Side-chain changes in an antibody Fv against a Knr4/Smi1-like protein

The binder, an antibody Fv, covered an acidic surface of a Knr4/Smi1-like domain-containing protein from Bacillales, made up of a helix bearing exposed hydrophobic residues and the neighbouring loops and strands. All structures and binding outcomes here were computed, not measured.

Target sequence: MAEIFGSHKNLSLEQIEKFEIEYNVKLTKLYKIFLLKWNGGKVAPNLFTISGEQGRSVLNVFYGIGDMYDNLADFIDIMDERLPAGFIPIGDDPAGNAICLGTKEPYYEKIYFWDHEQEPENSDDMSNMYFLANNIEEFLNSLYGEDEQNNS

Starting design: VH: EVQLLESGGGLVQPGGSLRLSCAASGFTFSDFAMSWVRQAPGKGLEWVSAINDDGGSTYYADSVKGRFTISRDNSKNTLYLQMNSLRAEDTAVYYCVKDLLRKLRFNILAIDSWGRGTTVTVSS VL: QSVLTQPPSVSEAPGQRVTIACSGSSSIIGRAPRSWYQQLPGKAPTLLIYYSKRRASGVSDRFSGSKSGTSASLAISGLQSEDEADYYCAAGNSFTNSLVFGGGTKVTVL

This is the structural model for those sequences.
């Protein structure tokens, strides 16, 4: 059971909608519900499996809305024209790979891993995109730890 | 005000060594990635090396790999560059620079603060 | 391997607009976000633009950055004599785990 910590100041729906207007993006239903609960943050446990061939990675952080270091606005700008159309970055791993949210069909709500070491010539090429989950809650529930001993 | 003050430059013979230091102030040093950038006389800027906020990851330009070692001491707010096996082409002004980001994400470069530089001259 | 290509120099009359191109030799570095630096004669560089189009604090709105595909540009509108400087673009290369500067562009105000 994953736990989010280090979240920033809680958001209102009005603040999320203002962000959507400012960045001309429509965030998905389940992702907005997630943002209302947690405005960014770290996760524990935080391992996830990409695929049998790609192995696993570590979730570093989910981005938030606001002036924090790891914010959605910055990473949308950083990834502009680098992700396939209809995706936005919502988090990363320590190596700088992105966790992406599909904002349009056929990928609406879906969570993908974007591998920066395999970035293709055409940004709409999905060859470095790996399916992780059908939505943000499914992704969060899929996170695991290695060996964990809690004696507190 | 962010301040980055380099020292340790000088004249050295080929094959020699120097250690550059950079004293940082005006920001929480341990929150940011740091880099060294150099500029040979009359030439452009060349990235040399980078280090993450906690010192856990270090990276080097091919031209200096195996000869230079970047490090940091977060308790002293100091960045270092150990330069060994120096060559004439290492002659440059060396800038200590502060990255905007805590972690290096290699598709991102945003140097928001530059020191004034320290001069390294490698000559027989 | 990958380089960022800038014109070595550009010139324009005061009050005019100048544009400095910055093109990557490969799609990976060519599509990376750009930062832009101004180096006045005898001075250390300073940040103008980061994330391709964001102005650093205190930078005039006469400076703007853009990126489309593998090509990026810095534009200076209302050119003034104090804009005479060298301008560098930079980006990361995720294949080589390295950071890259362009060769620099000297701007001359006629």
């Amino acid at each position: 059971m994953a736990e989010i910590f280090g979240s920033h100041k809680n958001l209102s729906l009005e603040q999320i909608e203002k962000f959507e207007i400012e960045y001309n993006v429509k965030l998905t239903k389940l992702y907005k519900i997630f943002l209302l609960k947690w405005n960014g943050g770290k996760v524990a446990p935080n391992l996830f499996t990409i695929s049998g061939e790609q192995g696993r990675s570590v979730l570093n952080v989910f981005y938030g809305i606001g002036d924090m270091y790891d914010n959605l606005a910055d990473f949308i700008d950083i990834m502009d024209e680098r992700l396939p159309a209809g995706f936005i970055p919502i988090g990363d791993d320590p190596a700088g790979n992105a966790i992406c949210l599909g904002t349009k069909e056929p990928y609406y709500e879906k969570i993908y891993f974007w591998d920066h070491e395999q970035e293709p010539e055409n940004s709409d090429d999905m060859s470095n995109m790996y399916f992780l989950a059908n939505n943000i809650e499914e992704f969060l529930n899929s996170l695991y730890g290695e060996d964990e001993q809690n004696n507190s | 005000e962010v301040q980055l003050l380099e020292s340790g430059g000088g004249l050295v013979q080929p094959g020699g060594s120097l250690r550059l230091s950079c004293a940082a102030s005006g920001f929480t040093f341990s929150d940011f990635a740091m880099s060294w950038v150099r500029q040979a006389p009359g030439k452009g800027l060349e990235w040399v090396s980078a280090i993450n906020d906690d010192g856990g990851s270090t990276y080097y330009a091919d031209s200096v790999k195996g000869r230079f070692t970047i490090s940091r001491d977060n308790s002293k707010n100091t960045l270092y560059l150990q330069m060994n096996s120096l060559r004439a082409e290492d002659t440059a002004v060396y800038y200590c620079v502060k990255d905007l980001l805590r972690k290096l994400r290699f598709n991102i470069l945003a140097i928001d603060s530059w020191g004034r530089g320290t001069t390294v001259t490698v000559s027989s | 391997q990958s380089v960022l290509t800038q014109p070595p120099s550009v010139s324009e009359a005061p009050g005019q607009r100048v544009t400095i191109a910055c093109s990557g030799s490969s799609s990976i570095i060519g599509r990376a976000p750009r930062s832009w630096y101004q180096q006045l004669p005898g001075k250390a560089p300073t940040l103008l633009i980061y994330y391709s189009k964001r102005r650093a604090s205190g930078v005039s709105d006469r400076f703007s950055g853009s990126k489309s595909g593998t090509s990026a540009s810095l534009a200076i509108s209302g050119l003034q004599s104090e804009d005479e400087a060298d301008y560098y673009c930079a980006a990361g290369n995720s294949f080589t785990n390295s950071l890259v500067f362009g060769g620099g562009t000297k701007v001359t105000v006629l």

The prefixes H: and L: mark the binder's heavy and light chains, each numbered sequentially, and unprefixed residues belong to the target. Each design was built on and compared with the current lead, initially the starting design.

Design 1 introduced L:A32H in CDR-L1, where the alanine had no stable target contact. Predicted engagement with the target was greatly enhanced, and this became the current lead. L:His32 lay against Arg82 and hydrogen-bonded to it and Glu119, while the H:Asn107 backbone also bonded to Arg82. Histidine can both donate and accept hydrogen bonds, which probably suited a site between opposite charges.

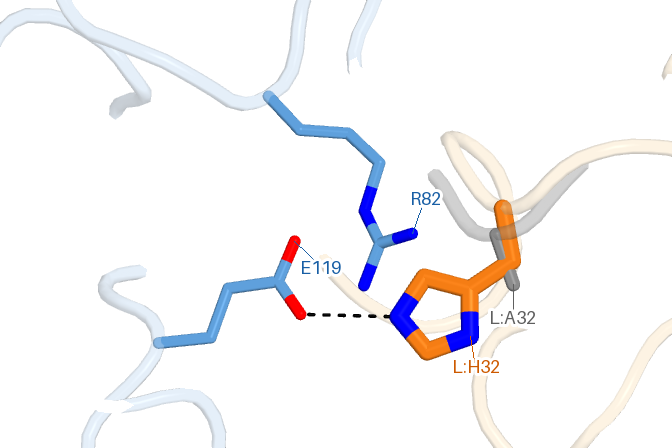
L:A32H beside Arg82 and Glu119, with the old side chain gray, the new one orange and target residues blue. In every panel, a dashed line is a polar contact in that particular model; the text goes by what most predictions agree on, which may be fewer bonds.

Design 2 combined H:L100Y in CDR-H3 with L:S27D in CDR-L1. The leucine had grazed Tyr69, and the serine had rested against Glu121. The computed verdict was severe impairment, and the complex could not be modelled reliably. Aspartate may have repelled Glu121, but neither change was tested alone.

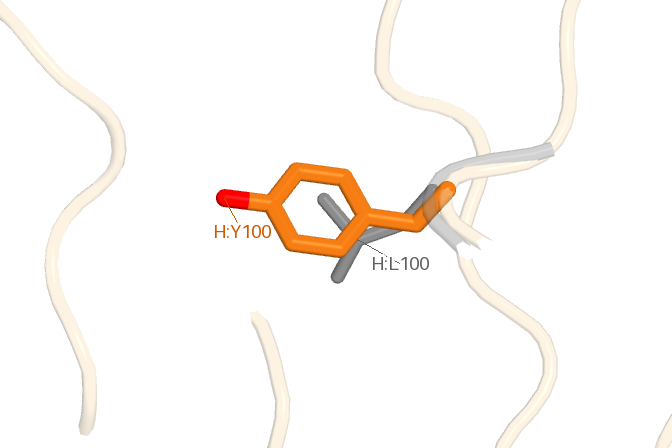
H:L100Y, with the variant laid onto the earlier pose and no target residue close enough to draw.

Design 3 made L:I28L, at a CDR-L1 residue lying along Glu119, Pro120 and Glu121. Predicted binding strength shrank. Leucine kept only Glu119, suggesting that isoleucine's branching near the backbone fitted this loop better.

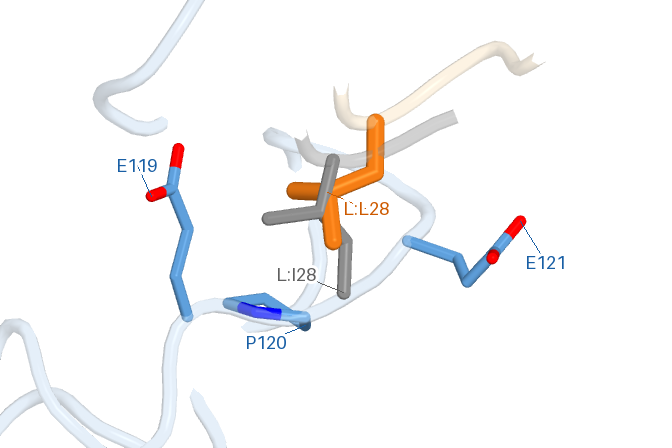
L:I28L beside Glu119, Pro120 and Glu121.

Design 4 paired H:L100R, at the leucine near Tyr69, with L:Y51T in CDR-L2, where the tyrosine had covered Asp74 and Ile78. It was predicted to perform worse than the current lead. H:Arg100 formed a salt bridge with Asp74, while L:Thr51 reached only Ile78. The new charge pair may not have repaid the loss of the ring.

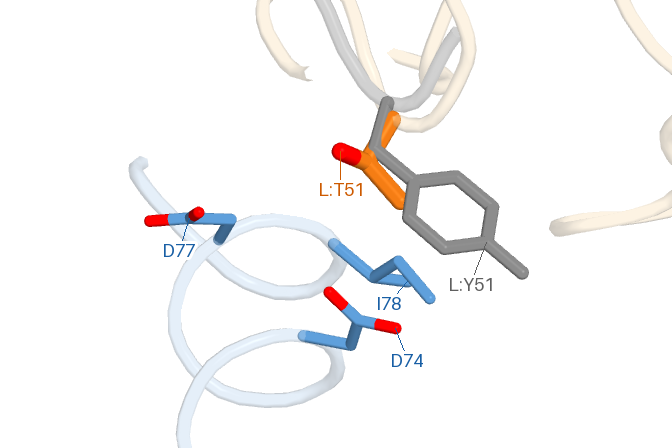
L:Y51T beside Asp74, Asp77 and Ile78.

Design 5 placed H:K103W at a CDR-H3 position with no lasting target contact. The modelled interaction was essentially unaffected, and the change was not kept. Tryptophan leaned on Asn60, a contact that apparently added little.

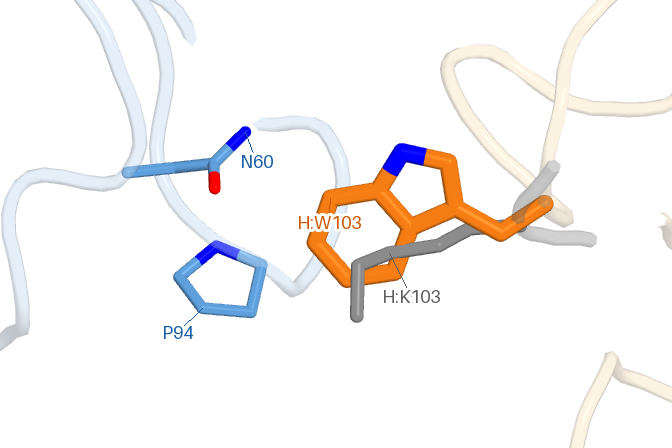
H:K103W beside Asn60 and Pro94.

Design 6 carried L:Y51G, removing the ring over Asp74 and Ile78. Predicted engagement was greatly impaired. Glycine held no contact, and the H:Ile108 contact with Ile78 and the L:Lys53 salt bridge with Asp77 also disappeared. New CDR-H3 contacts did not compensate, so the tyrosine probably helped seat the binder on the helix.

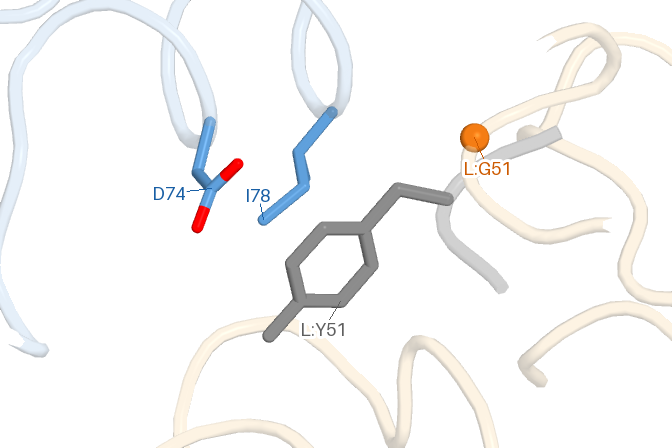
L:Y51G beside Asp74 and Ile78.

Design 7 introduced H:I108Y in CDR-H3, where isoleucine had touched Ile78. The computed verdict was no real change, and the current lead stood. Tyrosine reached Phe75 as well as Ile78, but hydrogen bonds and a salt bridge to Glu81 and Arg82 were lost elsewhere, perhaps cancelling the gain.

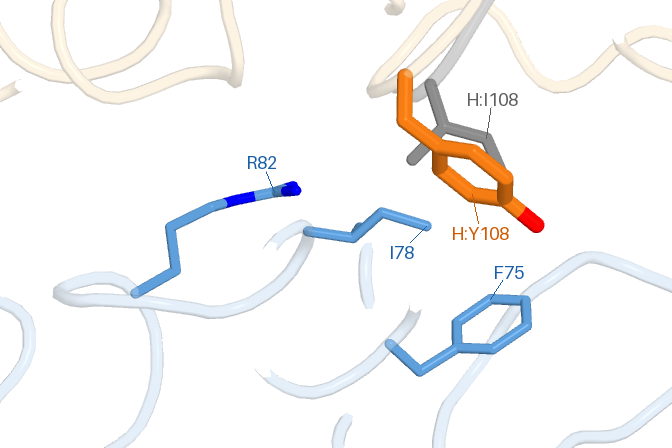
H:I108Y beside Phe75, Ile78 and Arg82.

Design 8 combined H:I108F and L:I28Y, replacing the isoleucines on Ile78 and on the Glu119 to Glu121 loop, respectively. Predicted binding strength fell sharply. H:Phe108 made no stable contact, and L:Tyr28 retained only Glu121. A poorer loop fit would agree with design 3, although either change could have contributed.

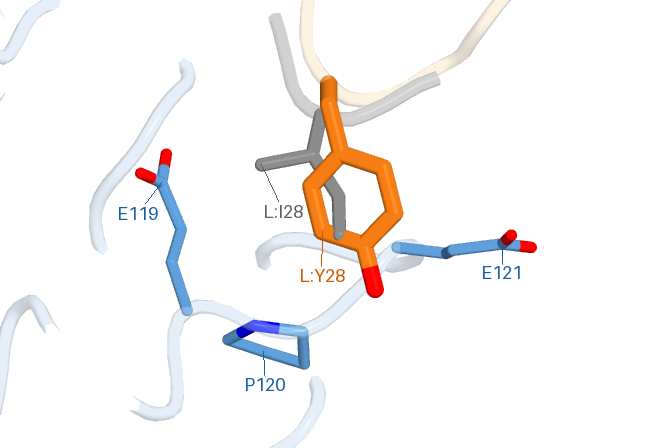
L:I28Y beside Glu119, Pro120 and Glu121.

Design 9 joined H:L101R, at a CDR-H3 leucine that brushed Tyr69, with L:H32R, at the histidine bridging Arg82 and Glu119. It was predicted to perform far worse than the current lead. H:Arg101 met Tyr69 and Phe75 and paired with Asp70. L:Arg32 paired with Glu119 but brought positive charge close to Arg82, a plausible source of repulsion.

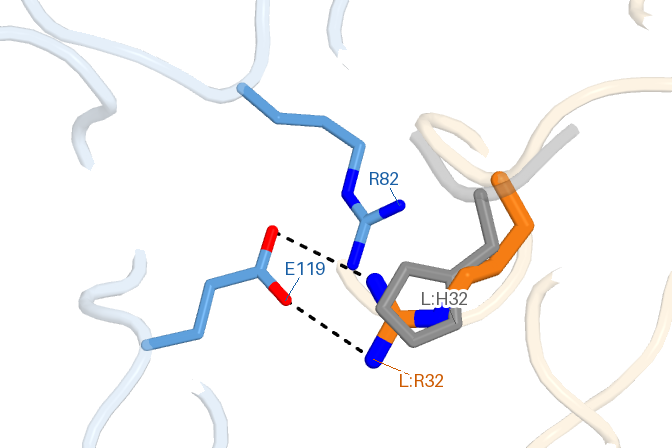
L:H32R beside Arg82 and Glu119.

Design 10 made L:R31K in CDR-L1. The arginine had formed a salt bridge with Glu119, touched Ser123 and hydrogen-bonded to the backbones of Glu81, Pro120 and Glu121. The modelled interaction was about the same, and arginine was retained. Lysine kept only the Glu121 bond, so the contacts did not explain the tolerance; the conserved charge may have sufficed.

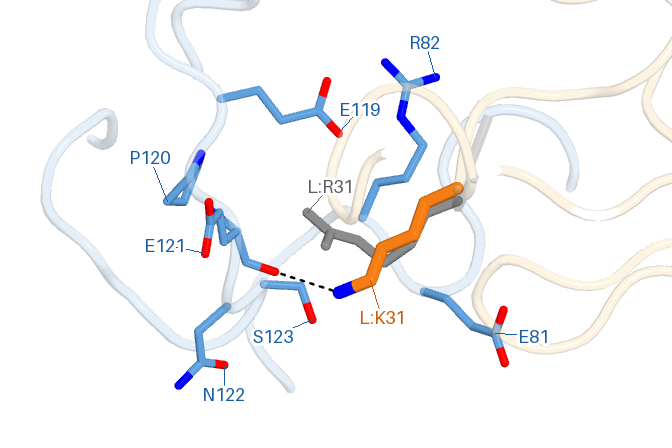
L:R31K beside Glu81, Arg82 and the Glu119 to Ser123 loop.

Design 11 combined L:R31K and L:H32R, altering neighbours that both bonded to Glu119, with the histidine also holding Arg82. Predicted engagement was severely impaired. L:Lys31 behaved as before, and L:Arg32 again paired with Glu119 while crowding Arg82. Since L:R31K alone was tolerated, the loss pointed to L:H32R, probably through like-charge repulsion.

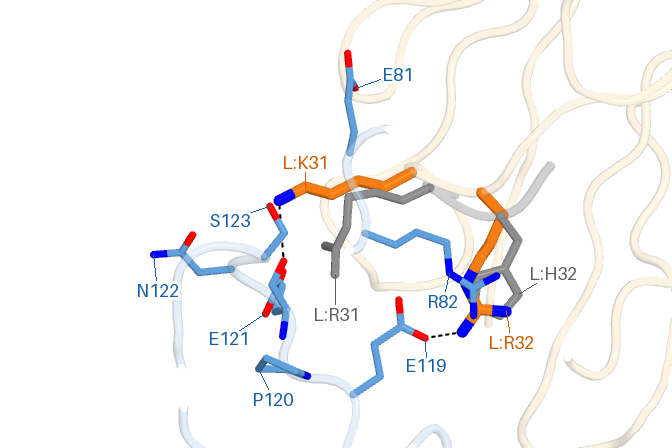
L:R31K and L:H32R beside Glu81, Arg82 and the Glu119 to Ser123 loop.

Design 12 paired H:R105Q, at a CDR-H3 arginine salt-bridged to Asp92, with L:Y51G, at the tyrosine on Asp74 and Ile78. The computed verdict was a large impairment. H:Gln105 lost the bridge and rested on Gly96, while L:Gly51 only skimmed Asp77 and Ile78. L:Y51G alone had been very damaging, so the cost of glutamine remained unknown.

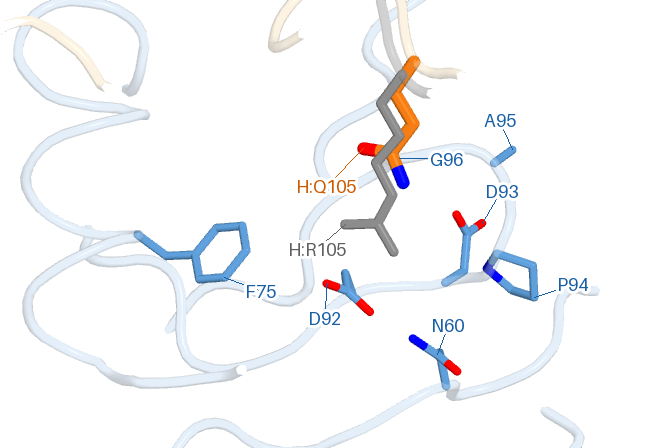
H:R105Q beside Phe75, Asp92 and Gly96, among other target residues.

Design 13 carried L:R54F in CDR-L2 and L:F95Y in CDR-L3. The arginine had paired with Asp74 and Asp77 and bonded to the Ala73 backbone; the phenylalanine had lightly touched Glu117 and Glu119. Predicted binding strength dropped steeply, and no dependable binding mode emerged. Losing the charge facing the acidic helix was a likely cause, though it was not isolated.

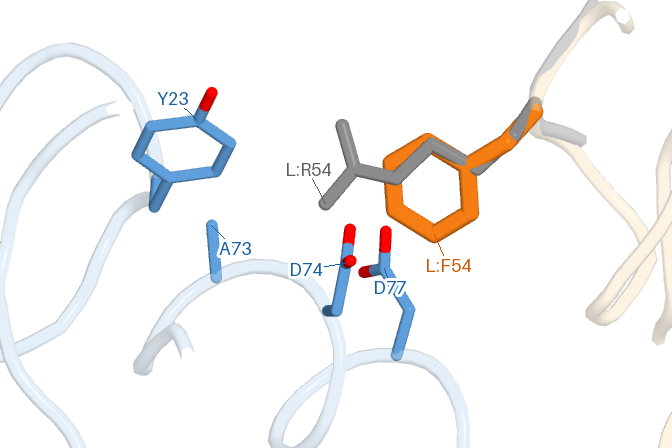
L:R54F beside Tyr23, Ala73, Asp74 and Asp77, with the variant laid onto the earlier pose.

Design 14 introduced H:R102K and H:N107G in CDR-H3. The arginine had lain against Tyr69 and bonded to it through its backbone, and the asparagine's backbone had bonded to Arg82. The variant was predicted to outperform the current lead and replaced it. H:Lys102 kept the Tyr69 contacts, whereas H:Gly107 had no stable contact and H:Ile108 left Ile78. H:Leu101 and H:Phe106 gained Phe75, and H:Arg105 paired with Asp70. Glycine may have let the loop settle differently, but credit could not be assigned to either change.

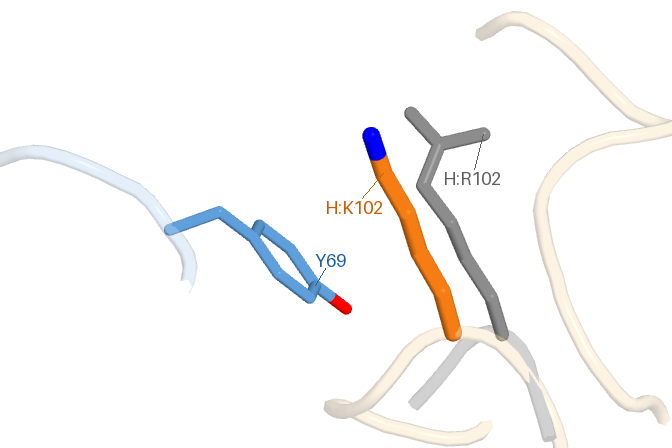
H:R102K beside Tyr69.

Design 15 made L:N93D at a CDR-L3 position without steady target contact. The modelled interaction was practically unaffected, and the change was dropped. Aspartate also stayed clear of the target, which probably made its charge harmless.

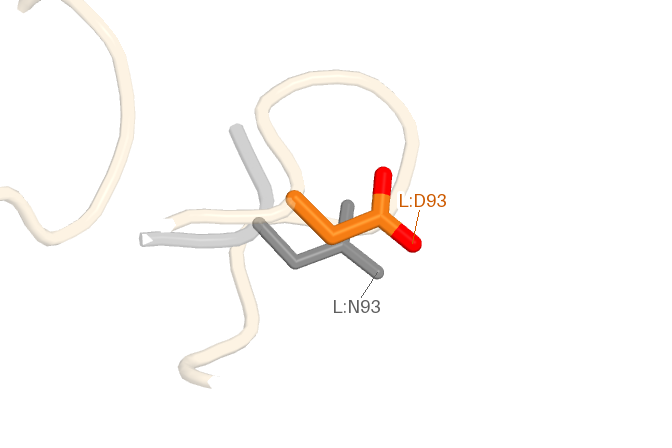
L:N93D, with no target residue close enough to draw.

Design 16 combined L:R31H and L:R54N, replacing the arginines paired with Glu119 and with Asp74 and Asp77, respectively. Predicted engagement was greatly impaired, and the binder could not be placed with confidence. Unlike L:R31K, both changes gave up a full positive charge, which this acidic surface probably favored.

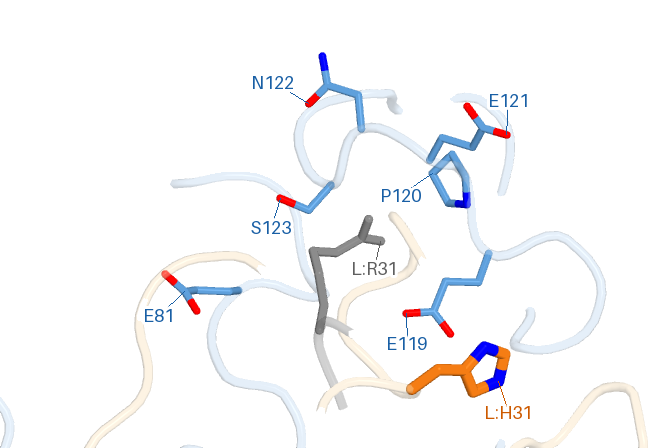
L:R31H beside Glu81 and the Glu119 to Ser123 loop, with the variant laid onto the earlier pose.

Design 17 paired H:R105K with L:F95S. The arginine had bridged Asp70 and Asp92 and shared a backbone hydrogen bond with Gly96; the phenylalanine had rested on Glu117. The computed verdict was severe impairment. H:Lys105 kept only Asp92, L:Ser95 lost contact, and the hold of H:Leu101 and H:Lys102 on Tyr69 loosened. Arginine's broad guanidinium group may have been needed to span the aspartates, although the lost ring could also have mattered.

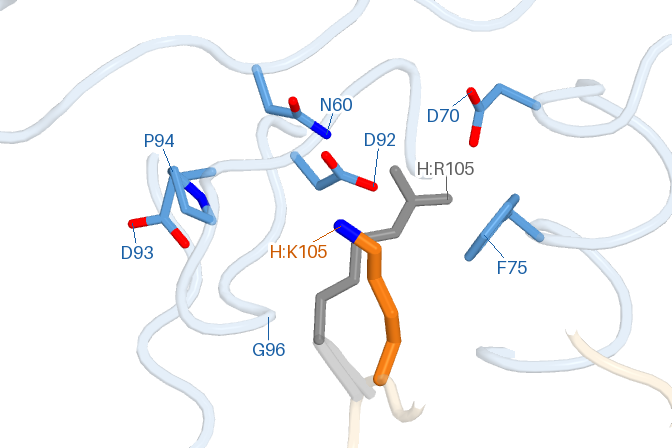
H:R105K beside Asp70, Phe75, Asp92 and Gly96, among other target residues.

Design 14 was the best overall. It carried L:A32H, H:R102K and H:N107G, had a confidently modelled interface and was predicted to bind far better than the starting design.

Final design: VH: EVQLLESGGGLVQPGGSLRLSCAASGFTFSDFAMSWVRQAPGKGLEWVSAINDDGGSTYYADSVKGRFTISRDNSKNTLYLQMNSLRAEDTAVYYCVKDLLKKLRFGILAIDSWGRGTTVTVSS VL: QSVLTQPPSVSEAPGQRVTIACSGSSSIIGRHPRSWYQQLPGKAPTLLIYYSKRRASGVSDRFSGSKSGTSASLAISGLQSEDEADYYCAAGNSFTNSLVFGGGTKVTVL

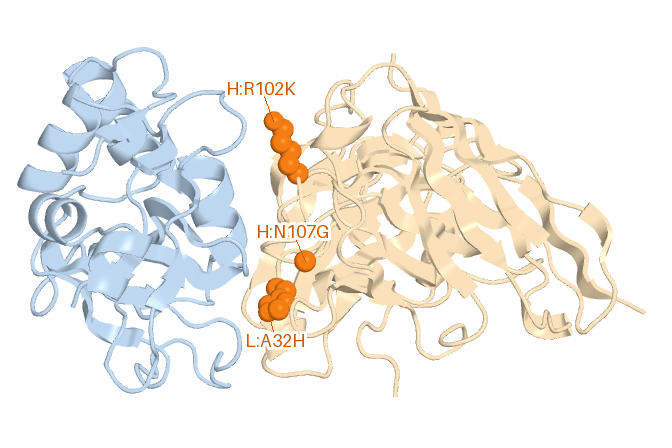
The whole final complex, with the target pale blue, the binder pale orange and side chains that differ from the start as orange spheres.

On this target, the predictions favored histidine at L:32 between Arg82 and Glu119, tyrosine at L:51 over Asp74 and Ile78, and isoleucine at L:28 along the Glu119 to Glu121 loop. They also favored positive charge facing the acidic groups: arginine or lysine at L:31 and, on evidence from combined changes only, arginine at L:54 for Asp74 and Asp77 and at H:105 for Asp70 and Asp92. The best model covered Phe75 with hydrophobic H:Leu101 and H:Phe106, in a loop carrying H:Lys102 and H:Gly107. The predictions argued against arginine beside Arg82, small residues at L:51, reshaping L:28 and, less certainly, an acid beside Glu121. Aromatic bulk at H:103 or H:108 brought no predicted gain.